# Substitutions in a nanobody designed against a staphylococcal accessory regulator

The target was a Staphylococcus protein of the staphylococcal accessory regulator family.

Target sequence: MKLEEALIVSNEVRKAIKRKSKLSAFDYYVWSELISIYIEQDSVIYIKSFVEGISQKTKIDKMKVVTSLKKLDYIGFIHKHKSDIDERKVYLSVDKKQYELFKDLSQSVTEQLKKLH

Starting nanobody, numbered sequentially rather than by an antibody scheme: QVQLVESGGGLVQPRGSLRLSCAASGFTFSIKLVSWYRQAPGKEREMVSTIEFANDDTNYSDSVKGRFTISRDNAKNTVYLHMNSLKPEDTAVYYCNALAPFENPWGQGTQVTVSS

Folding the sequences together gives this model.
Amino acid sequence: MKLEEALIVSNEVRKAIKRKSKLSAFDYYVWSELISIYIEQDSVIYIKSFVEGISQKTKIDKMKVVTSLKKLDYIGFIHKHKSDIDERKVYLSVDKKQYELFKDLSQSVTEQLKKLH
Amino acid sequence: QVQLVESGGGLVQPRGSLRLSCAASGFTFSIKLVSWYRQAPGKEREMVSTIEFANDDTNYSDSVKGRFTISRDNAKNTVYLHMNSLKPEDTAVYYCNALAPFENPWGQGTQVTVSS
């Protein structure tokens, strides 16, 4: 695939994500990663550990990840939980409605992208 | 589809001891965290203790540290709250709560009454 073609496809992916979810591509990536980890792992997901993991994996600044999580929590796509016992421990969760929303939006984005072929 | 049932509450004298049980049923293998909460009449529900299932890491509120111990028995799918040196201020309905994928169920509660 030529560079010009790759740039067009990347832009169309970004547009489809924004149209269907109202999220930037990065916010959608953070959301997708949190859901994946939440399903696969038995452990509690603490915000500090998650932010560090994403930052190391992507080489993207921790504050951008924190900002993305704040947006996702504010719009109700995930939950942030402050521990009553230890205020320094903030953990993340995804409820059933949020998971179903992710599946529906992910499917909508995929279907939109298939129409470009 | 995790269900929780608390038991073991009752009437006890000050400085007495009591063991609460939170029996889990359903998809218990997915539980990440169990917490004990309590609610006294006219007060907000407050977290008392937590246990993380992946590593058995425990935590306690300042009001119960040194007096209460949380533990679990995986074979019985049960979490315990061992309460010692009970005070009238510990009088409350005690609830367990579980964090699991896609659900965060509560038990029905069990009454603990500490009287003189």

Every structure here, and every verdict on whether binding rose, fell or held, came from computation rather than measurement.

## Trial 1: L33G

We began in the binder's CDR1 with L33G, and predicted binding was greatly reduced. Leu33 had rested against the target's Val44, in a loop, and Tyr91, on a strand. With glycine, the complex could not be modelled with confidence. Glycine has no side chain, so the likely cost was the nonpolar surface that had joined those two residues.

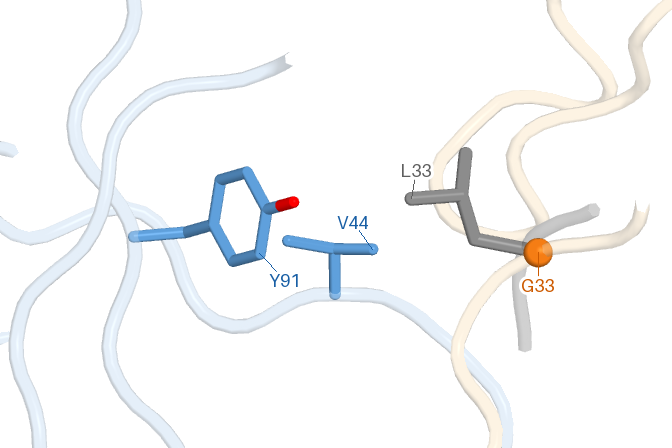
L33G is shown beside target Val44 and Tyr91, with the old side chain in gray, the new one in orange and target residues in blue. The close-ups each come from a single predicted structure, whose polar contacts are dashed; only those that persist from model to model count as bonds in the text.

## Trial 2: E52L

E52L, in CDR2, was expected to hurt badly. The binder's Glu52 had done two jobs, lying against target Val44 and Tyr46 and hydrogen bonding to that same tyrosine. The leucine variant gave no reliable binding mode. Leucine can pack, but its side chain cannot hydrogen bond, which suggested that the polar tip of the glutamate mattered.

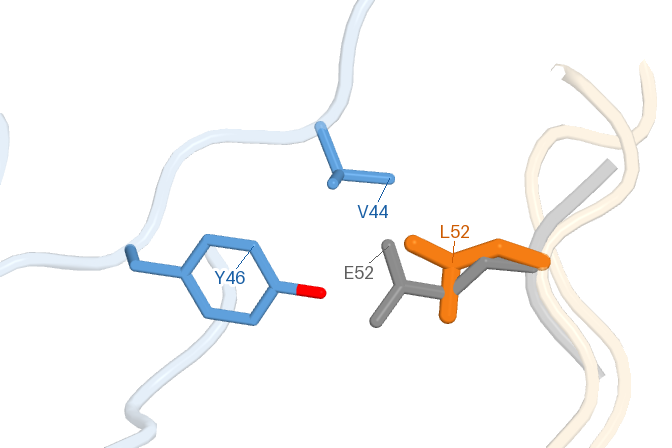
E52L is shown with target Val44 and Tyr46.

## Trial 3: L99W

Over in CDR3, L99W was predicted to be damaging. The binder's Leu99 had leaned on target Tyr91, and with tryptophan the placement of the nanobody became uncertain. You might imagine two aromatic rings pairing nicely, but an indole is large and rigid, and perhaps there was no room for it.

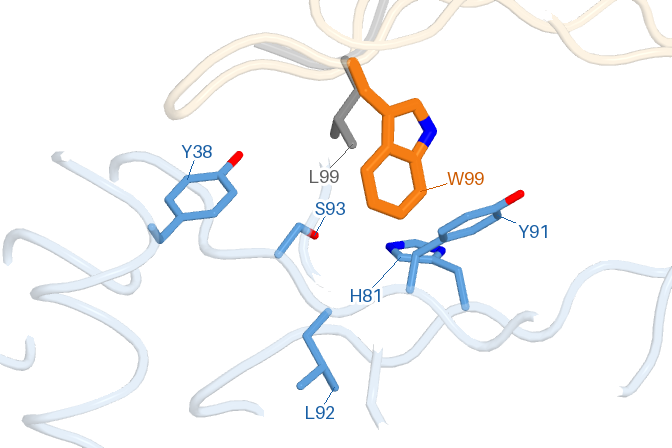
L99W is shown among target Tyr38, His81, Tyr91, Leu92 and Ser93.

## Trial 4: T50L

T50L, in CDR2, was inferior by the score. The binder's Thr50 had only grazed Ile85 in a target loop, and leucine made proper contact with it. But look at what happened elsewhere: the binder's Lys32 stopped packing against target Tyr38 and Ser43 and lost its hydrogen bond to the Ser43 backbone. The extra bulk may have shifted the nanobody, giving up more than it gained.

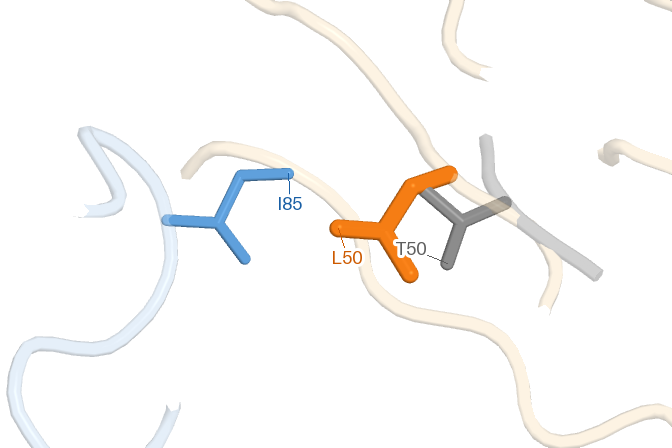
T50L is shown next to target Ile85.

## Trial 5: N59I

With N59I, also in CDR2, predicted binding was reduced. The binder's Asn59 had sat against target Ile85. Isoleucine kept that contact and added target Lys89, while the binder's Lys32 picked up target Val44. So the interface gained contacts and the design still fell behind, a result those contacts did not explain.

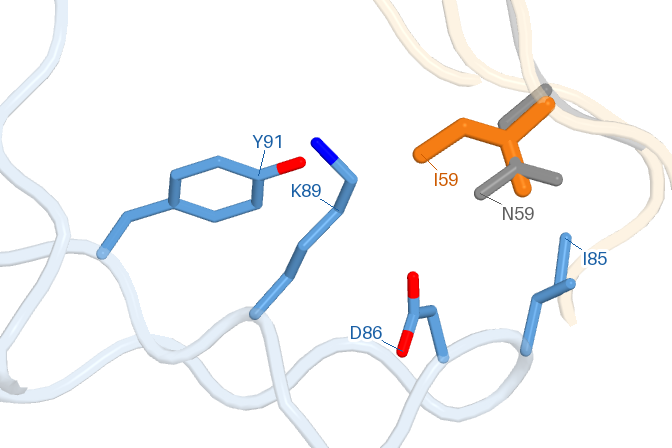
N59I is shown with target Ile85, Asp86, Lys89 and Tyr91.

## Trial 6: E52V

Back at binder position 52, E52V was expected to hurt. Valine only brushed target Ser43 and Tyr46, so the glutamate's packing and hydrogen bond were gone. The binder's Lys32 gained a contact with target Asp42 but lost its packing on Tyr38 and its bond to the Ser43 backbone. Like leucine, valine had no polar group to offer the tyrosine, a plausible reason for both results.

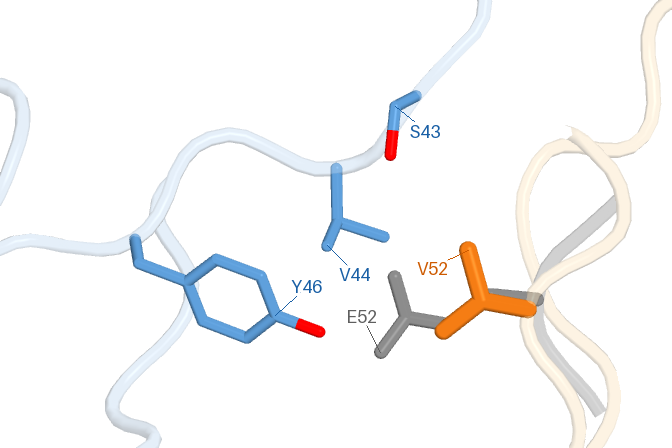
E52V is shown with target Ser43, Val44 and Tyr46.

## Trial 7: E52I

E52I was predicted to be severely damaging. Once again the glutamate that had met target Val44 and Tyr46 was removed, and no dependable complex emerged. Leucine, valine and isoleucine had now all fared worse, pointing to a need for the glutamate's reach and hydrogen bonding. Why valine cost the least was unclear.

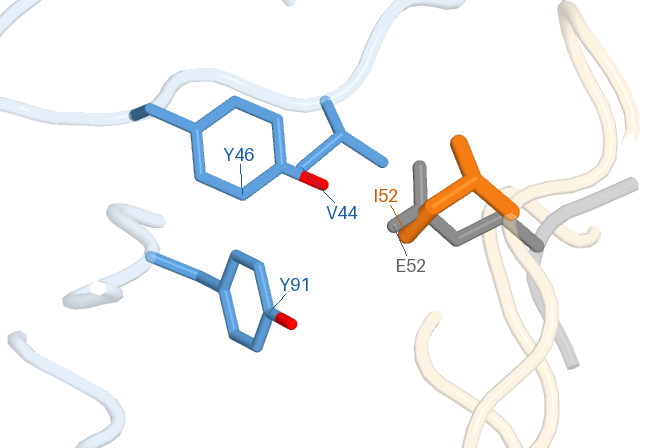
E52I is shown near target Val44, Tyr46 and Tyr91.

## Trial 8: D57N

D57N, in CDR2, left predicted binding essentially unchanged. Neither the binder's aspartate nor the asparagine replacing it held a steady contact with the target. The substitution removed a negative charge while keeping nearly the same shape, and that charge apparently contributed little here. The current lead remained the starting design.

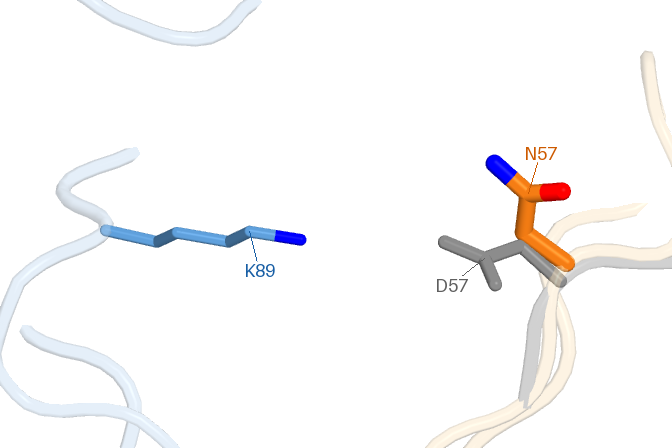
D57N is shown with target Lys89.

## Trial 9: F102P

In CDR3, F102P was far inferior by the score. The binder's Phe102 had nestled among target Ile39, Asp95, Lys96 and Tyr99, a patch formed largely by helices. With proline, the model found no convincing way to seat the nanobody. Proline has little reach, restricts the backbone and lacks an amide hydrogen, and any of these could have spoiled the fit.

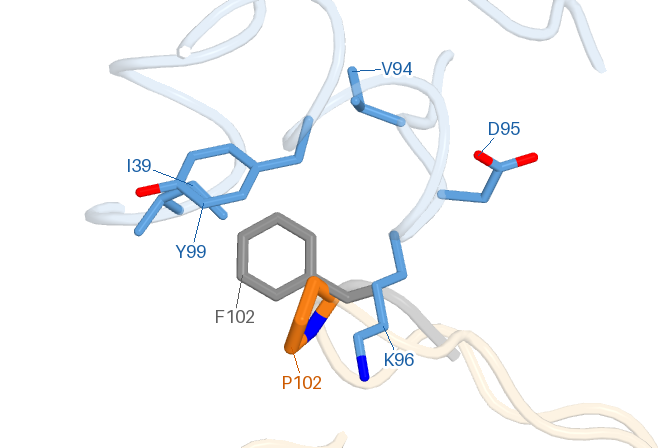
F102P is shown among target Ile39, Val94, Asp95, Lys96 and Tyr99.

## Trial 10: D57E

D57E was predicted to be tolerated, with no clear gain or loss. Where the binder's Asp57 had lacked a steady partner, the longer glutamate formed a salt bridge with target Lys89. That sounds attractive, but an exposed ion pair competes with water and may be worth very little. The substitution was not carried forward.

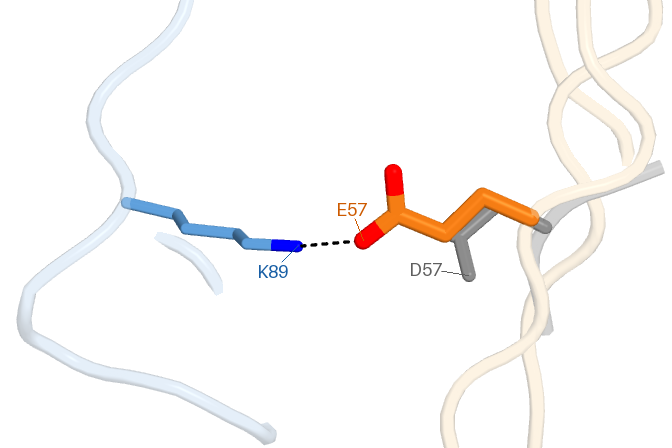
D57E is shown beside target Lys89.

## Trial 11: N59Y

For N59Y, predicted binding was sharply reduced. The binder's Asn59 had made a modest contact with target Ile85, whereas tyrosine left the whole binding mode in doubt. Taken together with isoleucine, this suggested that the site suited a small polar side chain better than a bulkier, more hydrophobic one.

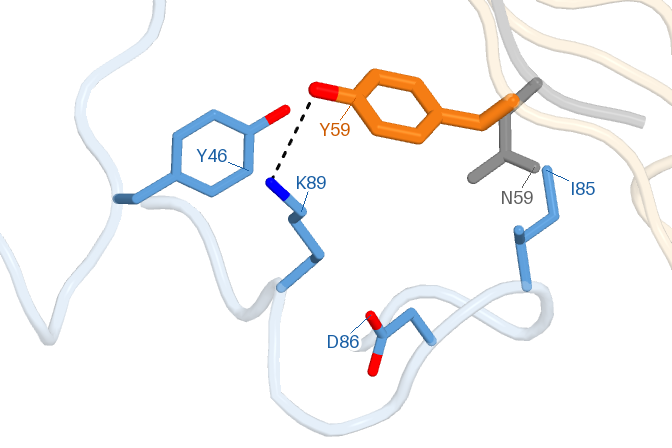
N59Y is shown with target Tyr46, Ile85, Asp86 and Lys89.

## Trial 12: L33T

Returning to CDR1, L33T was expected to hurt a great deal. It removed the leucine that had spanned target Val44 and Tyr91, and no trustworthy arrangement of the two proteins was found. Threonine is shorter and partly polar. As with glycine, the simplest reading was that too little nonpolar side chain remained to cover that patch.

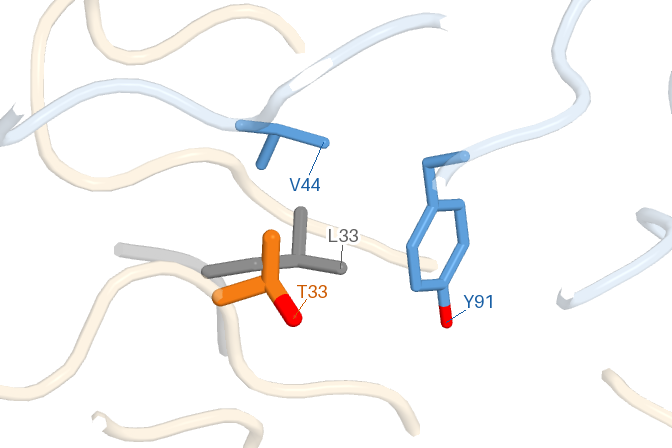
L33T is shown beside target Val44 and Tyr91.

## Trial 13: F102H

F102H was predicted to be damaging. Histidine kept the contacts with target Ile39 and Tyr99 and made a main-chain hydrogen bond with Lys96, but it no longer packed against Asp95 or Lys96. The binder's Lys32 also lost its bond to the target's Ser43 backbone. A smaller, more polar ring was probably a poorer match for this partly hydrophobic patch.

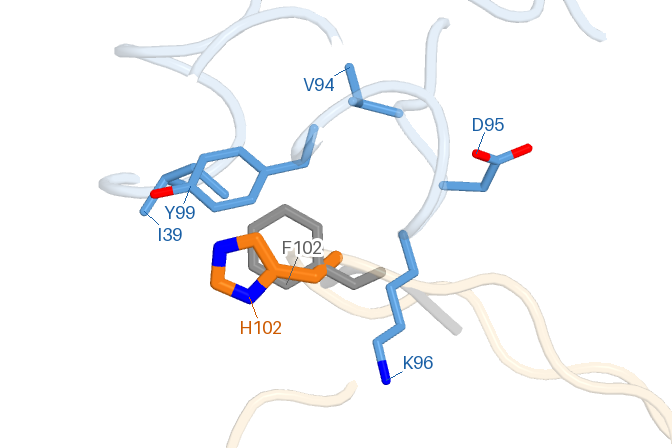
F102H is shown among target Ile39, Val94, Asp95, Lys96 and Tyr99.

## Trial 14: P101K

One position earlier in CDR3, P101K was predicted to be advantageous. The binder's Pro101 had scarcely reached target Tyr38. Lysine lay against target Ile39 and hydrogen bonded to its backbone, although the binder's Phe102 gave up its contact with target Asp95. Lysine combines a hydrocarbon stem with a charged donor at the tip, and both may have been useful beside this helix. Removing proline may also have relaxed the loop. This design became the current lead.

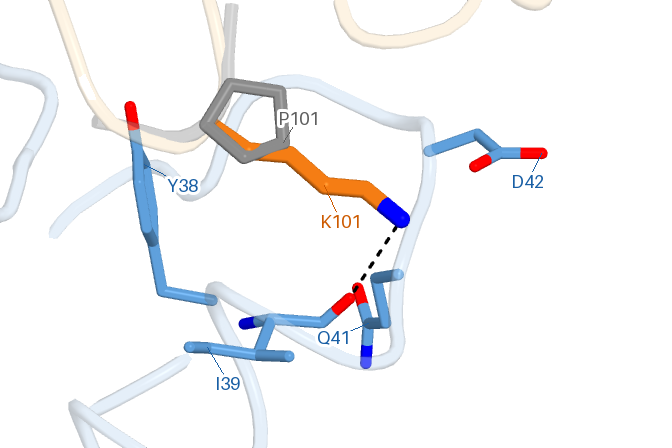
P101K is shown with target Tyr38, Ile39, Gln41 and Asp42.

## Trial 15: F102Y

With Lys101 now in the binder, F102Y was far inferior by the score. Tyrosine still packed against target Ile39, Lys96 and Tyr99, but it lost the main-chain hydrogen bond to Lys96 that phenylalanine made in the current lead. The binder's Lys32 gained contact with target Asp42 and lost its bond to the Ser43 backbone. The added hydroxyl may have been hard to accommodate, though these small shifts hardly accounted for so large a drop.

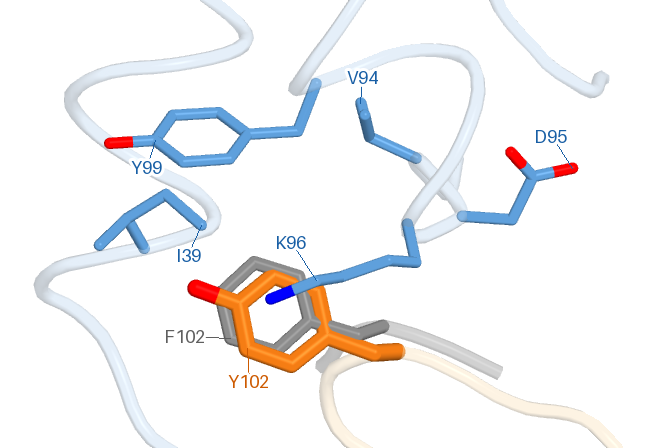
F102Y is shown among target Ile39, Val94, Asp95, Lys96 and Tyr99.

## Trial 16: F102S

Predicted binding was reduced by F102S. Serine only skimmed target Ile39, Val94, Asp95 and Lys96, without the phenylalanine's packing or main-chain bond. The binder's Lys101 gained contact with target Asp42, while a salt bridge present in the current lead, between binder Asp57 and target Lys89, disappeared. Serine was presumably too small and polar to fill the site.

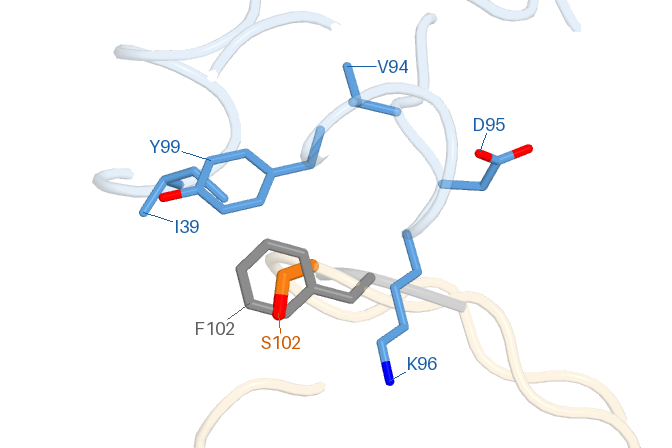
F102S is shown among target Ile39, Val94, Asp95, Lys96 and Tyr99.

## Trial 17: F102L

F102L was expected to help. Leucine preserved the phenylalanine's contacts with target Ile39, Lys96 and Tyr99, kept the main-chain bond to Lys96, and added packing against Val94 and Asp95. So an aromatic ring was not required. The series suggested a site that favored a sizeable nonpolar side chain on an ordinary backbone, where branched leucine could settle more snugly than a flat ring. The current lead now carried P101K+F102L.

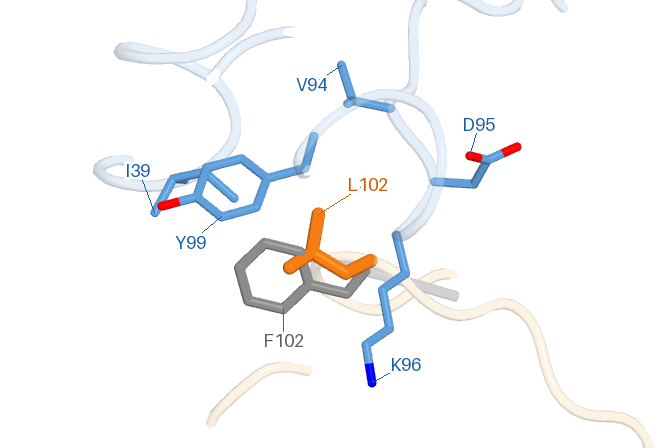
F102L is shown among target Ile39, Val94, Asp95, Lys96 and Tyr99.

## Trial 18: K32N

K32N, in CDR1, was inferior by the score. The binder's Lys32 had hydrogen bonded to the backbone of target Tyr38, Gln41 and Ser43 while packing against Tyr38 and Ser43. Asparagine kept only the Ser43 packing. Elsewhere, binder Leu99 gained target His81, but binder Glu52 lost Val44 and binder Lys101 lost its packing on Ile39. A short, neutral amide probably could not replace an ammonium group able to reach several backbone carbonyls at once.

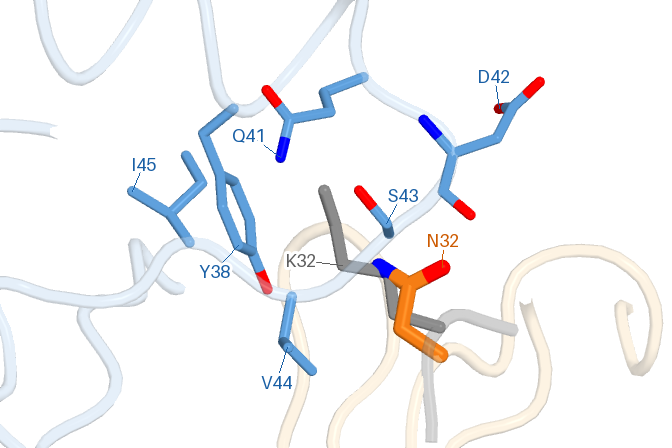
K32N is shown with target Tyr38, Gln41, Asp42, Ser43, Val44 and Ile45.

## Trial 19: F29L

F29L, also in CDR1, was predicted to be tolerated, ranking about level with the current lead. The binder's Phe29 had made only a glancing contact with target Asp42, and leucine made no lasting one. There seemed to be little at stake for the interface, and the substitution was not kept.

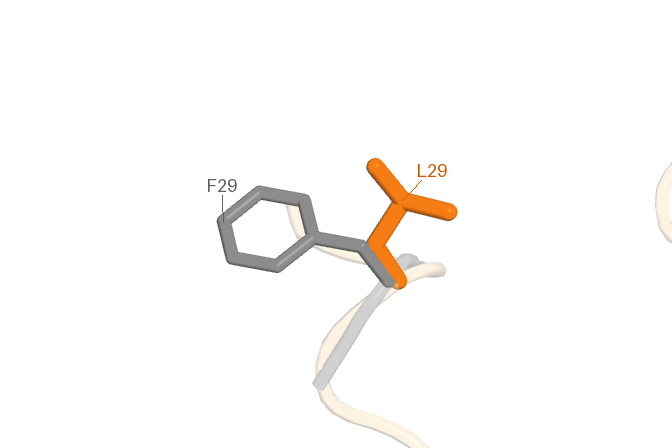
F29L is shown with no target residue close enough to be drawn.

## The resulting design

The best design overall was P101K+F102L. It was far superior to the start by the score, although its modelled interface was only moderately confident. That model also showed salt bridges from binder Lys101 to target Asp42 and from binder Asp57 to target Lys89.

Final sequence: QVQLVESGGGLVQPRGSLRLSCAASGFTFSIKLVSWYRQAPGKEREMVSTIEFANDDTNYSDSVKGRFTISRDNAKNTVYLHMNSLKPEDTAVYYCNALAKLENPWGQGTQVTVSS

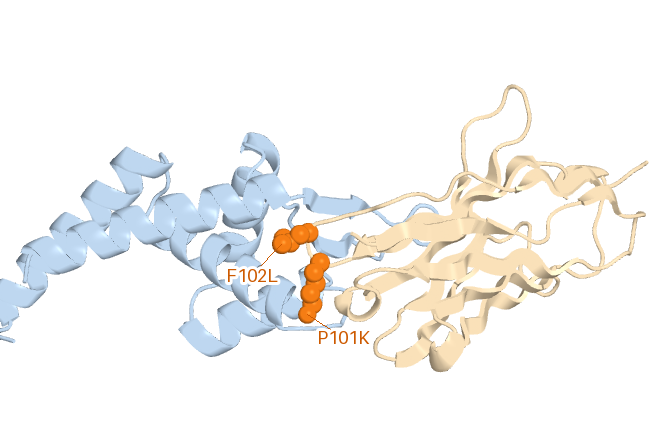
The whole final complex is shown with the target in pale blue, the binder in pale orange and the side chains changed from the start as orange spheres.

## What this target wants from a binder

So what did the predictions favor? At the target's helix end and loop, from Tyr38 to Ser43, they favored long, positively charged hydrogen-bond donors: lysine at binder positions 32 and 101. Between target Ile39 and the stretch from Val94 to Tyr99, they favored a nonpolar side chain at binder position 102, with leucine ahead of phenylalanine. Proline, histidine, tyrosine and serine were all choices to avoid there.

Around target Val44, Tyr46 and Tyr91, the predictions favored keeping the binder's Leu33 and Leu99 for packing, and its Glu52 for both packing and a hydrogen bond. They argued against shrinking position 33, putting tryptophan at 99 or making 52 purely hydrophobic. Binder Met47, Ala54 and Ala100 also touched the target, but were never varied.

Near target Ile85, they favored the binder's small, polar Thr50 and Asn59 over bulkier hydrophobic replacements, while positions 29 and 57 were indifferent to the conservative substitutions tried. An extra contact alone was no guarantee of better predicted binding. The predictions favored additions that left the existing hydrogen bonds, especially those of the binder's Lys32, in place.